The target is a type II toxin-antitoxin system HicA family toxin from Dehalococcoidia, possibly just one domain of it.

Target sequence: MTDERLIRKFLNDKTHITIDDCDRILASCGYYLKKSSGSHRGYHHKGFQPITIVQSKKTKYVKIPYVNRIIKNLRLEE

The binder is a nanobody, numbered sequentially along its chain.

Starting sequence: DVQLQASGGGSVQAGGSLRLSCVASQNISNFLQMGWYRQVPGSQRERVALISETLIFRAGSVEGRFTISRDNAKNSIYLQMNNLKPEDSAVYYCRAASDTPYWGQGTQVTVSS

Predicted starting complex, target first:
Amino acid sequence: MTDERLIRKFLNDKTHITIDDCDRILASCGYYLKKSSGSHRGYHHKGFQPITIVQSKKTKYVKIPYVNRIIKNLRLEE
Amino acid sequence: DVQLQASGGGSVQAGGSLRLSCVASQNISNFLQMGWYRQVPGSQRERVALISETLIFRAGSVEGRFTISRDNAKNSIYLQMNNLKPEDSAVYYCRAASDTPYWGQGTQVTVSS
């Protein structure tokens, strides 16, 4: 998936964002996955606030509030 | 006290090329993202291209014709504009974002048919 398509997916298809989508977009913006306990997945970037999402065993999709936090923190809407 | 200096604008005929440069006053790895925007008088600024660490986004209207790149050693980003069209004529602004956006003063691009 191209970067343009990934950004459009986050903005326009928020119910179908996977953990892999989050890993990819956050890594492309300089965040790295820092190991977290339980179902929590934490991403860090020096000089910026960490971003945490919850990984569910019941669905491959990340819940919309976490998707919106990524959009806001990466300033994908400008 | 972030300063962005954009340059490389000018006049070209349709089908021509220009390369824009934007130099930042600090290490560009300190920004979450940088990008190019353009504005025609009487219209809102529109996003042309973004670049973060490895993430690249380009507006659909410039996909395949424009290429954004960065050079951390020179604290710079670039916009290579190929196959220019009259509708690409605008003032082009460099933007850098961290906790707040910073803007350069812009460089004029004029494409004549």

The site spans the target's N-terminal residues and first helix (T2 to L11), the helix ending at C29, a patch around F48, and the C-terminal stretch through E78. All structures and binding effects here are computed, not measured.

Each trial is compared with the parent, the best design so far. Mutations always refer to the binder.

## Trial 1: I28L

Binder I28, in CDR1, has no steady contact with the target. Is I28L beneficial, detrimental or neutral?

Result: Predicted to be neutral. Leucine makes no steady contact either, so the interface probably has little to respond to. The parent stays.

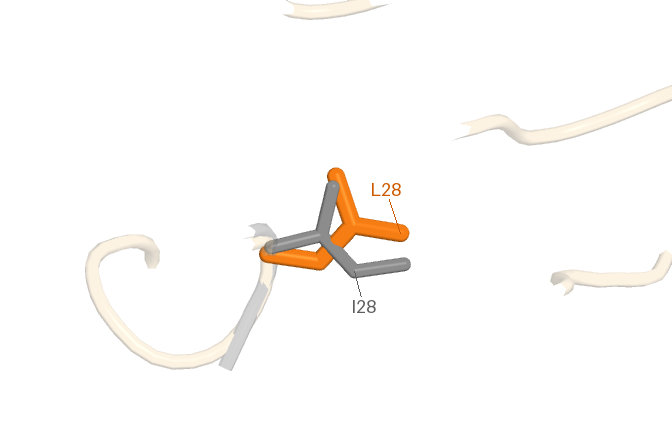
I28L, with no target residue near enough to draw; in the close-ups, old side chains are gray, new ones orange and target residues blue. In every panel, a dashed line is a polar contact in that particular model; the description keeps to bonds found in a majority of the models.

## Trial 2: E53L+L55R+F57E

In CDR2, E53 and L55 share backbone hydrogen bonds with target S28. E53 also touches target C29 and G30, L55 touches D3, I7, S28 and C29, and F57 touches E4, I7 and R8. Would this variant bind weaker or stronger?

Result: Much weaker, by prediction, with no reliable binding pose. Putting charges where greasy side chains met target I7 may be costly, but no single mutation can be blamed.

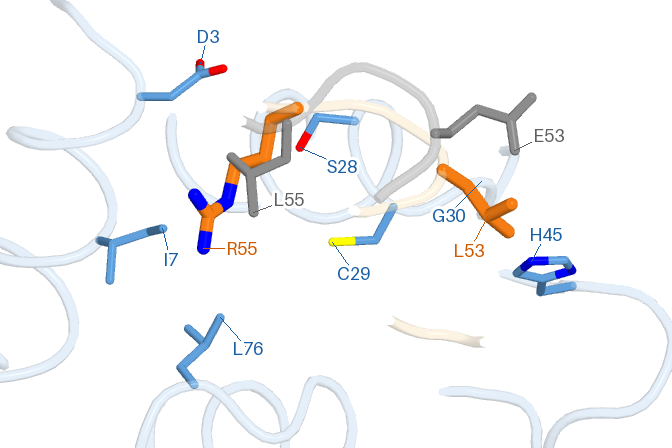
L55R and E53L laid onto the parent's pose, near target D3, I7, S28 and C29.

## Trial 3: Q33N

Q33, in CDR1, hydrogen-bonds to the backbone of target L74. Would you expect Q33N to destabilise the complex?

Result: No, the complex is predicted to be stabilised. Asparagine keeps the bond, while binder L32 and A97 gain contact with target R75. The shorter amide may let the surfaces sit closer. Q33N joins the parent.

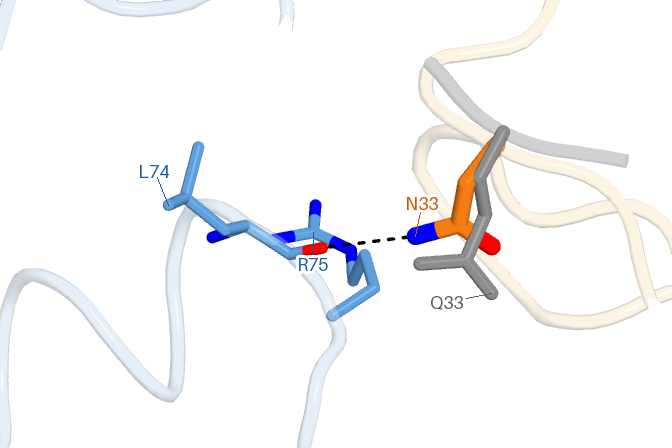
Q33N beside target L74 and R75.

## Trial 4: L32I+T54R+I56N

Binder L32 rests against target F48, L74 and R75. The backbones of T54 and I56 bond to target S28 and D3, respectively. Is the combination beneficial, detrimental or neutral?

Result: Predicted to be detrimental. I32 keeps leucine's partners, but R54 bonds to the backbone of target A27 instead of S28, and N56 only grazes D3 and E4. Binder E53 loses its hold on target S28 through G30, suggesting that CDR2 has shifted.

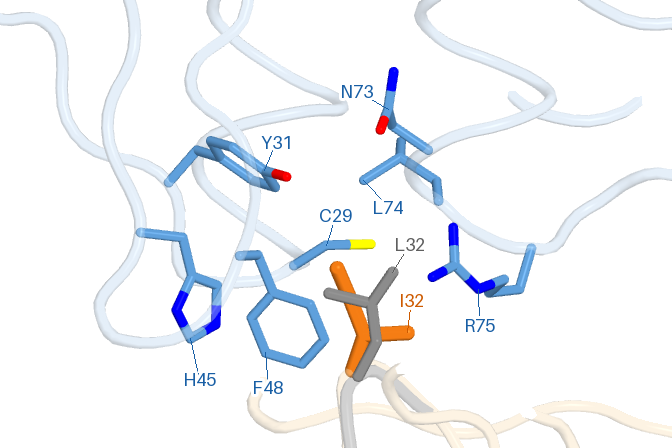
L32I near target F48, L74 and R75.

## Trial 5: L32F

This time L32, the contact with target F48, L74 and R75, changes alone. Would L32F bind weaker or stronger?

Result: Weaker, the prediction says. Phenylalanine trades target R75 for C29, Y31 and H45, while binder S52 and E53 lose C29. The ring may crowd CDR2, so touching more residues need not mean a better fit.

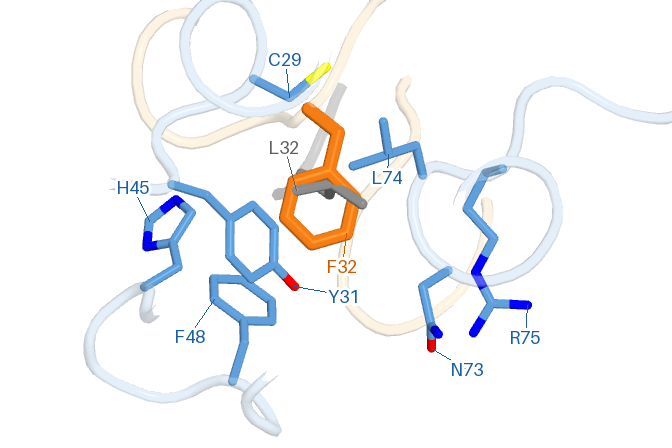
L32F among target C29, Y31, H45, F48 and L74.

## Trial 6: T54K

Binder T54 pairs backbone to backbone with target S28. Would T54K destabilise the complex?

Result: Yes, it is predicted to. Lysine still touches S28, but the backbone pairing is lost at both 53 and 54. As with arginine earlier, a long, positive side chain seems to unsettle this stretch.

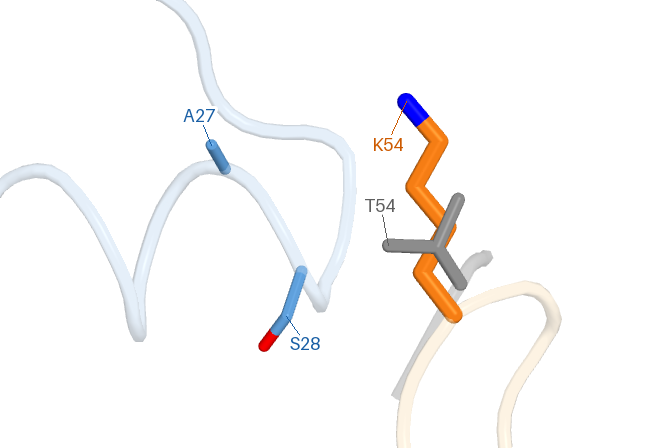
T54K beside target A27 and S28.

## Trial 7: R58K

R58, in CDR2, forms a salt bridge with target E4, and its backbone bonds to E4 and R8. Is R58K beneficial, detrimental or neutral?

Result: Strongly detrimental in the prediction, which finds no dependable pose. Lysine keeps the charge, so arginine's reach and flat guanidinium group, well shaped for pairing with a carboxylate, may be what matters.

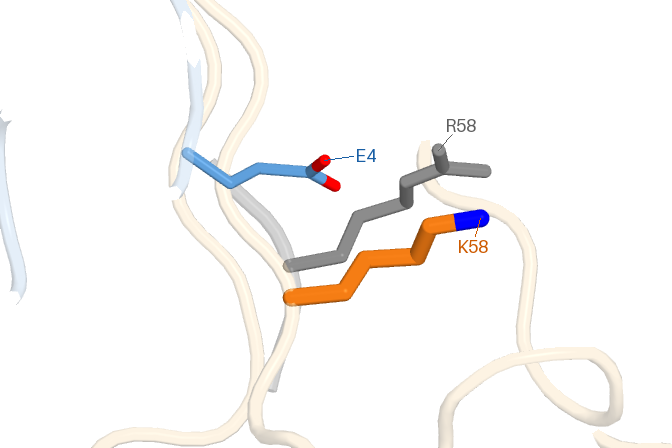
R58K beside target E4.

## Trial 8: L32I+E53T+F57R

Binder L32 meets target F48, L74 and R75, E53 runs along S28 through G30, and F57 lies against E4, I7 and R8. Would this variant bind weaker or stronger?

Result: It is expected to bind weaker. I32 and T53 keep similar partners, while R57 touches target I7 and bonds to the L76 backbone. However, binder N33 and R47 lose their bonds to target L74 and L76, and R58 loses its salt bridge. Those losses may explain the drop, though their cause is not isolated.

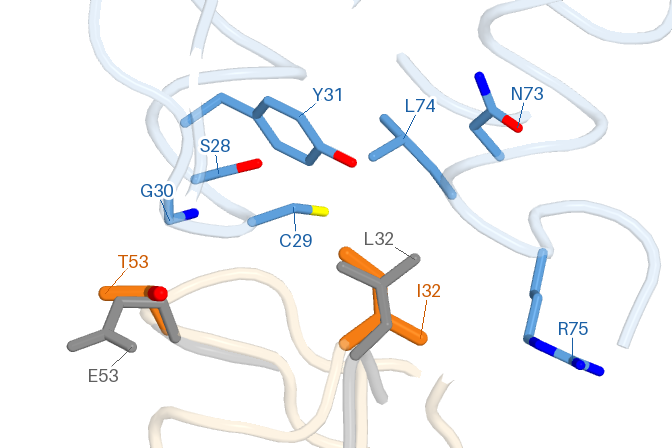
L32I and E53T near target S28, C29, G30 and L74.

## Trial 9: L50F

L50, in CDR2, only brushes target L76. Would you expect L50F to destabilise the complex?

Result: No, it is modelled as more stable. The ring reaches target I7, plausibly filling a hydrophobic gap. Binder L55 gains target I25, and binder Y37 and R95 gain a hydrogen bond and a salt bridge, respectively, with E78. The parent is now Q33N+L50F.

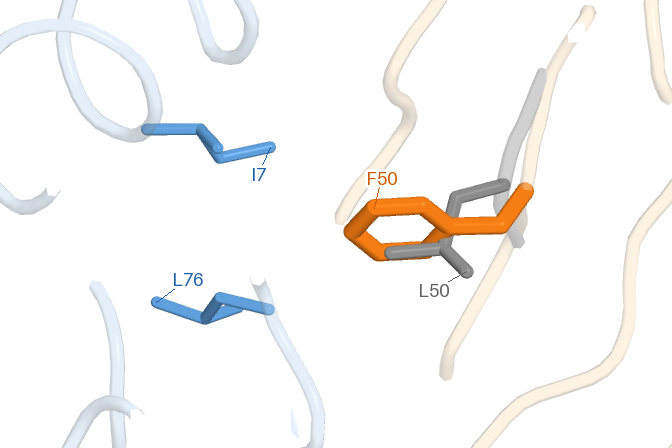
L50F with target I7 and L76.

## Trial 10: R58H

Binder R58 still holds target E4 by a salt bridge, with backbone bonds to E4 and R8. Is R58H beneficial, detrimental or neutral?

Result: Predicted to be highly detrimental. Histidine keeps the backbone bonds and hydrogen-bonds to E4, but the salt bridge is gone. A shorter, mostly uncharged side chain is apparently a poor substitute.

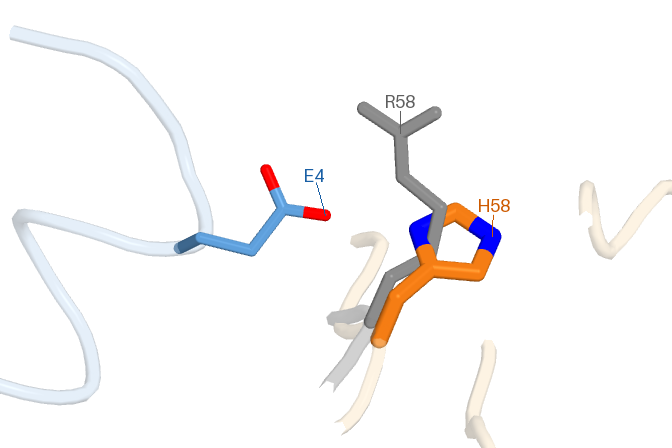
R58H beside target E4.

## Trial 11: F57D

In this parent, binder F57 touches target E4 and I7. Would F57D bind weaker or stronger?

Result: Weaker, according to the prediction. Aspartate keeps I7 and forms a salt bridge with target R8, but binder I56 and R58 lose their backbone bonds to D3 and E4. The new charge pair may not repay the loosening around it.

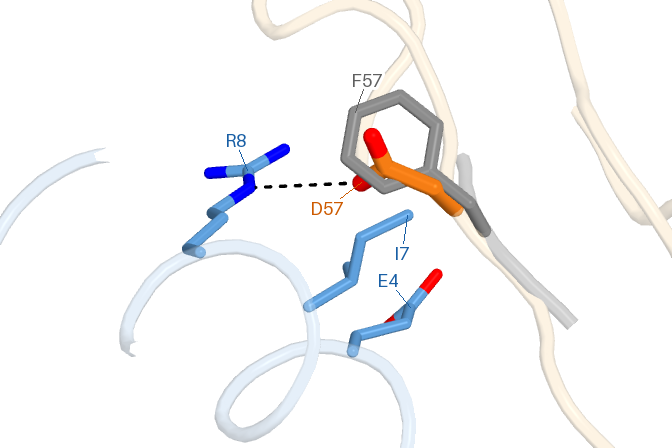
F57D near target E4, I7 and R8.

## Trial 12: I28L

Binder I28 still has no steady partner, but the parent now carries Q33N+L50F. Would I28L destabilise this complex?

Result: No, predicted stability stays about the same. Leucine again sits outside the interface. A backbone bond appears between binder D99 and target R75, with no evident benefit, and the parent stays.

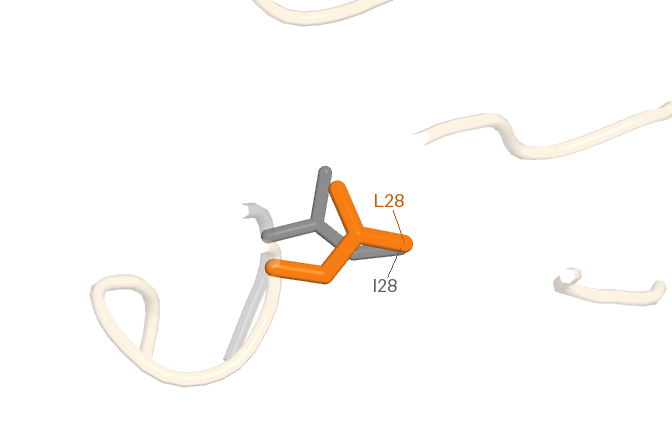
I28L, with no target residue close enough to show.

## Trial 13: S52A+I56S+F57D

Binder S52 touches target C29, the I56 backbone bonds to D3, and F57 meets E4 and I7. Is the combination beneficial, detrimental or neutral?

Result: Severely detrimental, as modelled. D57 forms a salt bridge with target R8, but S56 hardly reaches D3 and E4. A52 shifts to target S28, and binder E53 loses C29 and G30. Removing the hydroxyl at 52 may contribute, but the contacts do not clearly explain so large a drop.

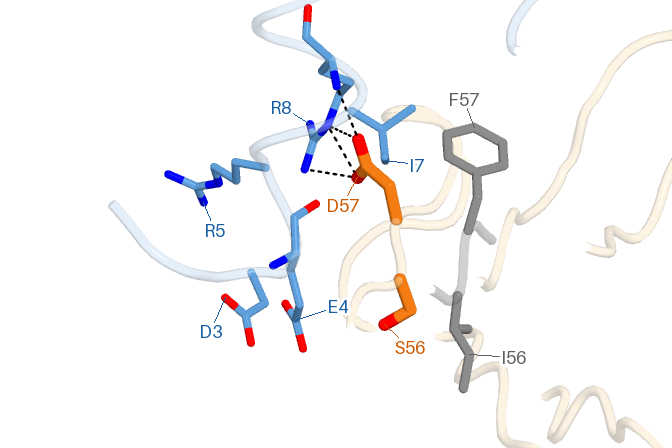
F57D and I56S near target D3, E4, I7 and R8.

## Trial 14: N33Q+F50L+S52A

Binder N33 bonds to the target's L74 backbone, F50 touches I7, and S52 touches C29. Would this variant bind weaker or stronger?

Result: Predicted binding is weaker. Q33 bonds to the backbone of target L74 and R75, and A52 keeps C29, but L50 has no steady partner. Undoing both earlier gains could account for this without S52A playing any part.

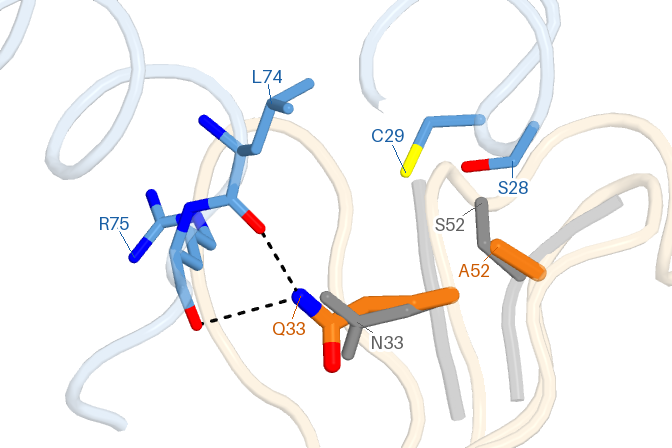
N33Q and S52A near target S28, C29, L74 and R75.

## Trial 15: F31R+L32R+F57Y

In CDR1, F31 skims target F48, and L32 rests on F48 and L74. Binder F57 meets target E4 and I7. Would you expect these mutations to destabilise the complex?

Result: Yes, the predicted destabilisation is severe, and no convincing pose emerges. Placing arginines against a hydrophobic patch is a plausible cause, though F57Y cannot be cleared.

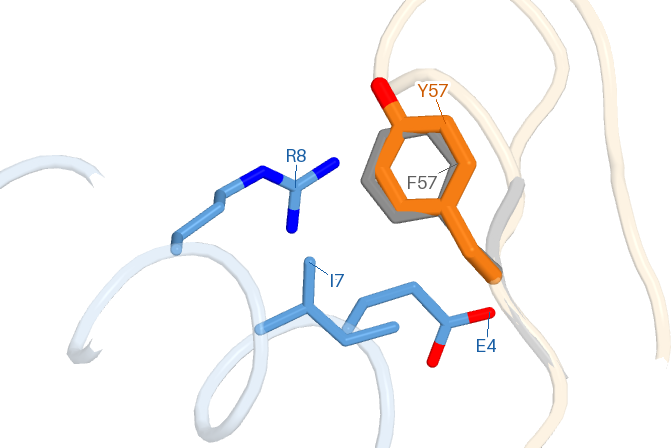
F57Y laid onto the parent's pose, near target E4, I7 and R8.

## Trial 16: R58Y

Binder R58 supplies the salt bridge to target E4 and backbone bonds to E4 and R8. Is R58Y beneficial, detrimental or neutral?

Result: Predicted to be very detrimental. Tyrosine keeps only the backbone bond to R8. Taken with lysine and histidine, this suggests that the position needs both arginine's charge and its shape.

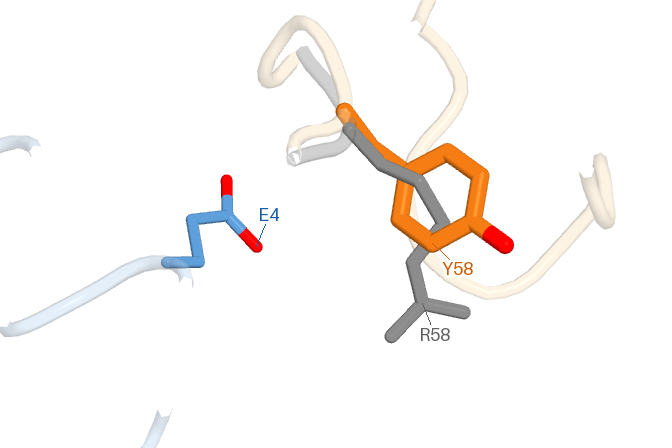
R58Y beside target E4.

## Trial 17: F50L+I56S+F57D

Binder F50 touches target I7, the I56 backbone bonds to D3, and F57 touches E4 and I7. Would this variant bind weaker or stronger?

Result: Stronger, by prediction. L50 now meets both target I7 and L76. S56 hydrogen-bonds to target T2 and pairs with the D3 backbone, while D57 touches I7 and forms a salt bridge with R8. Binder I51 gains T2, and S52 hydrogen-bonds to target S28 as it and E53 leave C29.

CDR2 seems to have settled into a different fit. F57D fared worse alone, and I56S+F57D fared far worse alongside F50 and A52, so the gain appears to depend on the combination. The parent becomes Q33N+I56S+F57D, with leucine restored at 50.

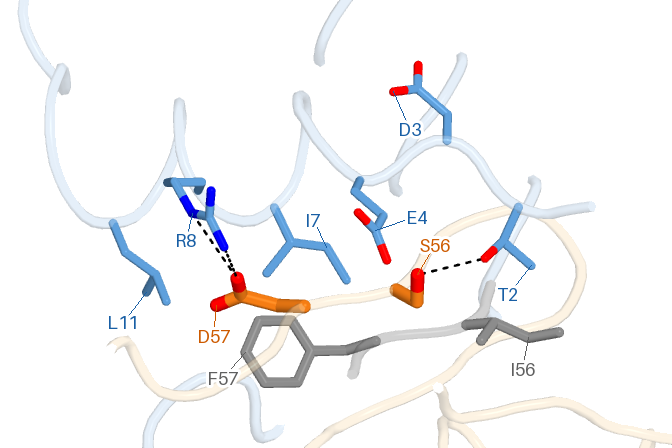
I56S and F57D near target T2, D3, E4, I7 and R8.

## Trial 18: L32P

Binder L32 lies against target F48 and L74. Would L32P destabilise the complex?

Result: Yes, greatly, according to the prediction, which yields no trustworthy pose. Proline lacks leucine's reach and constrains the backbone, so it may both empty the hydrophobic patch and distort CDR1.

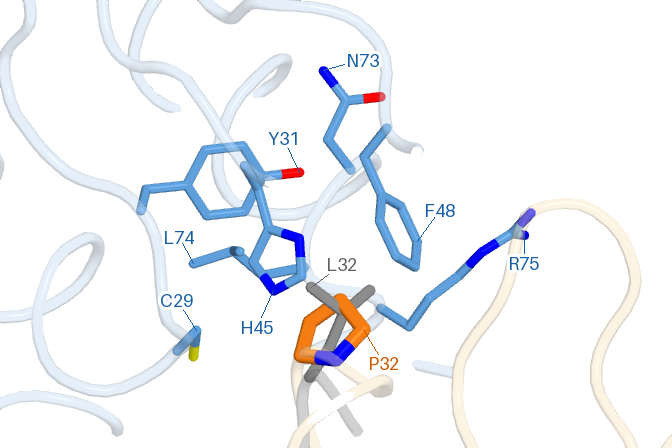
L32P near target Y31, F48 and L74.

## What this target wants

The best design is Q33N+I56S+F57D, from trial 17. It is predicted to bind far better than the starting nanobody, with a confidently modelled interface.

Final sequence: DVQLQASGGGSVQAGGSLRLSCVASQNISNFLNMGWYRQVPGSQRERVALISETLSDRAGSVEGRFTISRDNAKNSIYLQMNNLKPEDSAVYYCRAASDTPYWGQGTQVTVSS

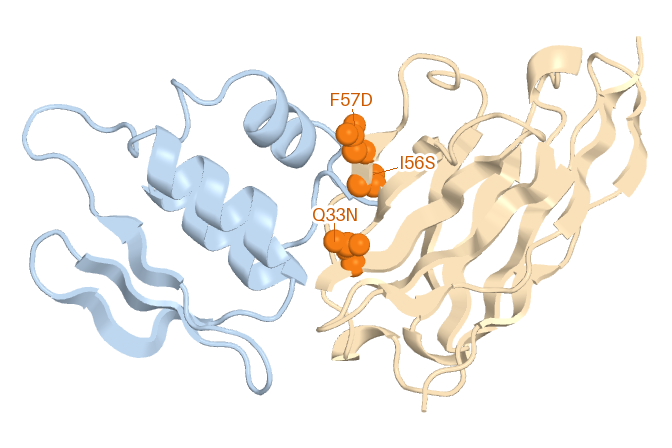
The final complex, with the target pale blue, the binder pale orange and side chains that differ from the start as orange spheres.

The predictions favor a CDR2 with a hydrophobic centre and polar edges. Binder L55 nestles among target L6, I7 and I25, and L50 covers I7 and L76, although phenylalanine at 50 did better before 56 and 57 changed. Binder residues 52 to 54 hydrogen-bond to target S28. Arginine at 58, paired with target E4, is the clearest preference. Serine at 56 and aspartate at 57 engage target T2, D3 and R8, but are favored only together, alongside L50 and S52.

In CDR1, the predictions favor leucine at 32 against target F48 and L74, and the short amide of asparagine at 33 for the L74 backbone. Binder Y37, R47, R95 and A97 hold the target's tail from R75 to E78, though none of them was varied. Binder position 28 accepts isoleucine or leucine equally.

The changes to avoid, on these predictions, are replacing R58, putting a ring or proline at 32, and placing a long, positive side chain at 54. Charges at 32 or 55 also look risky, though they were tested only in combinations. A new salt bridge is favored only when the surrounding loop still fits.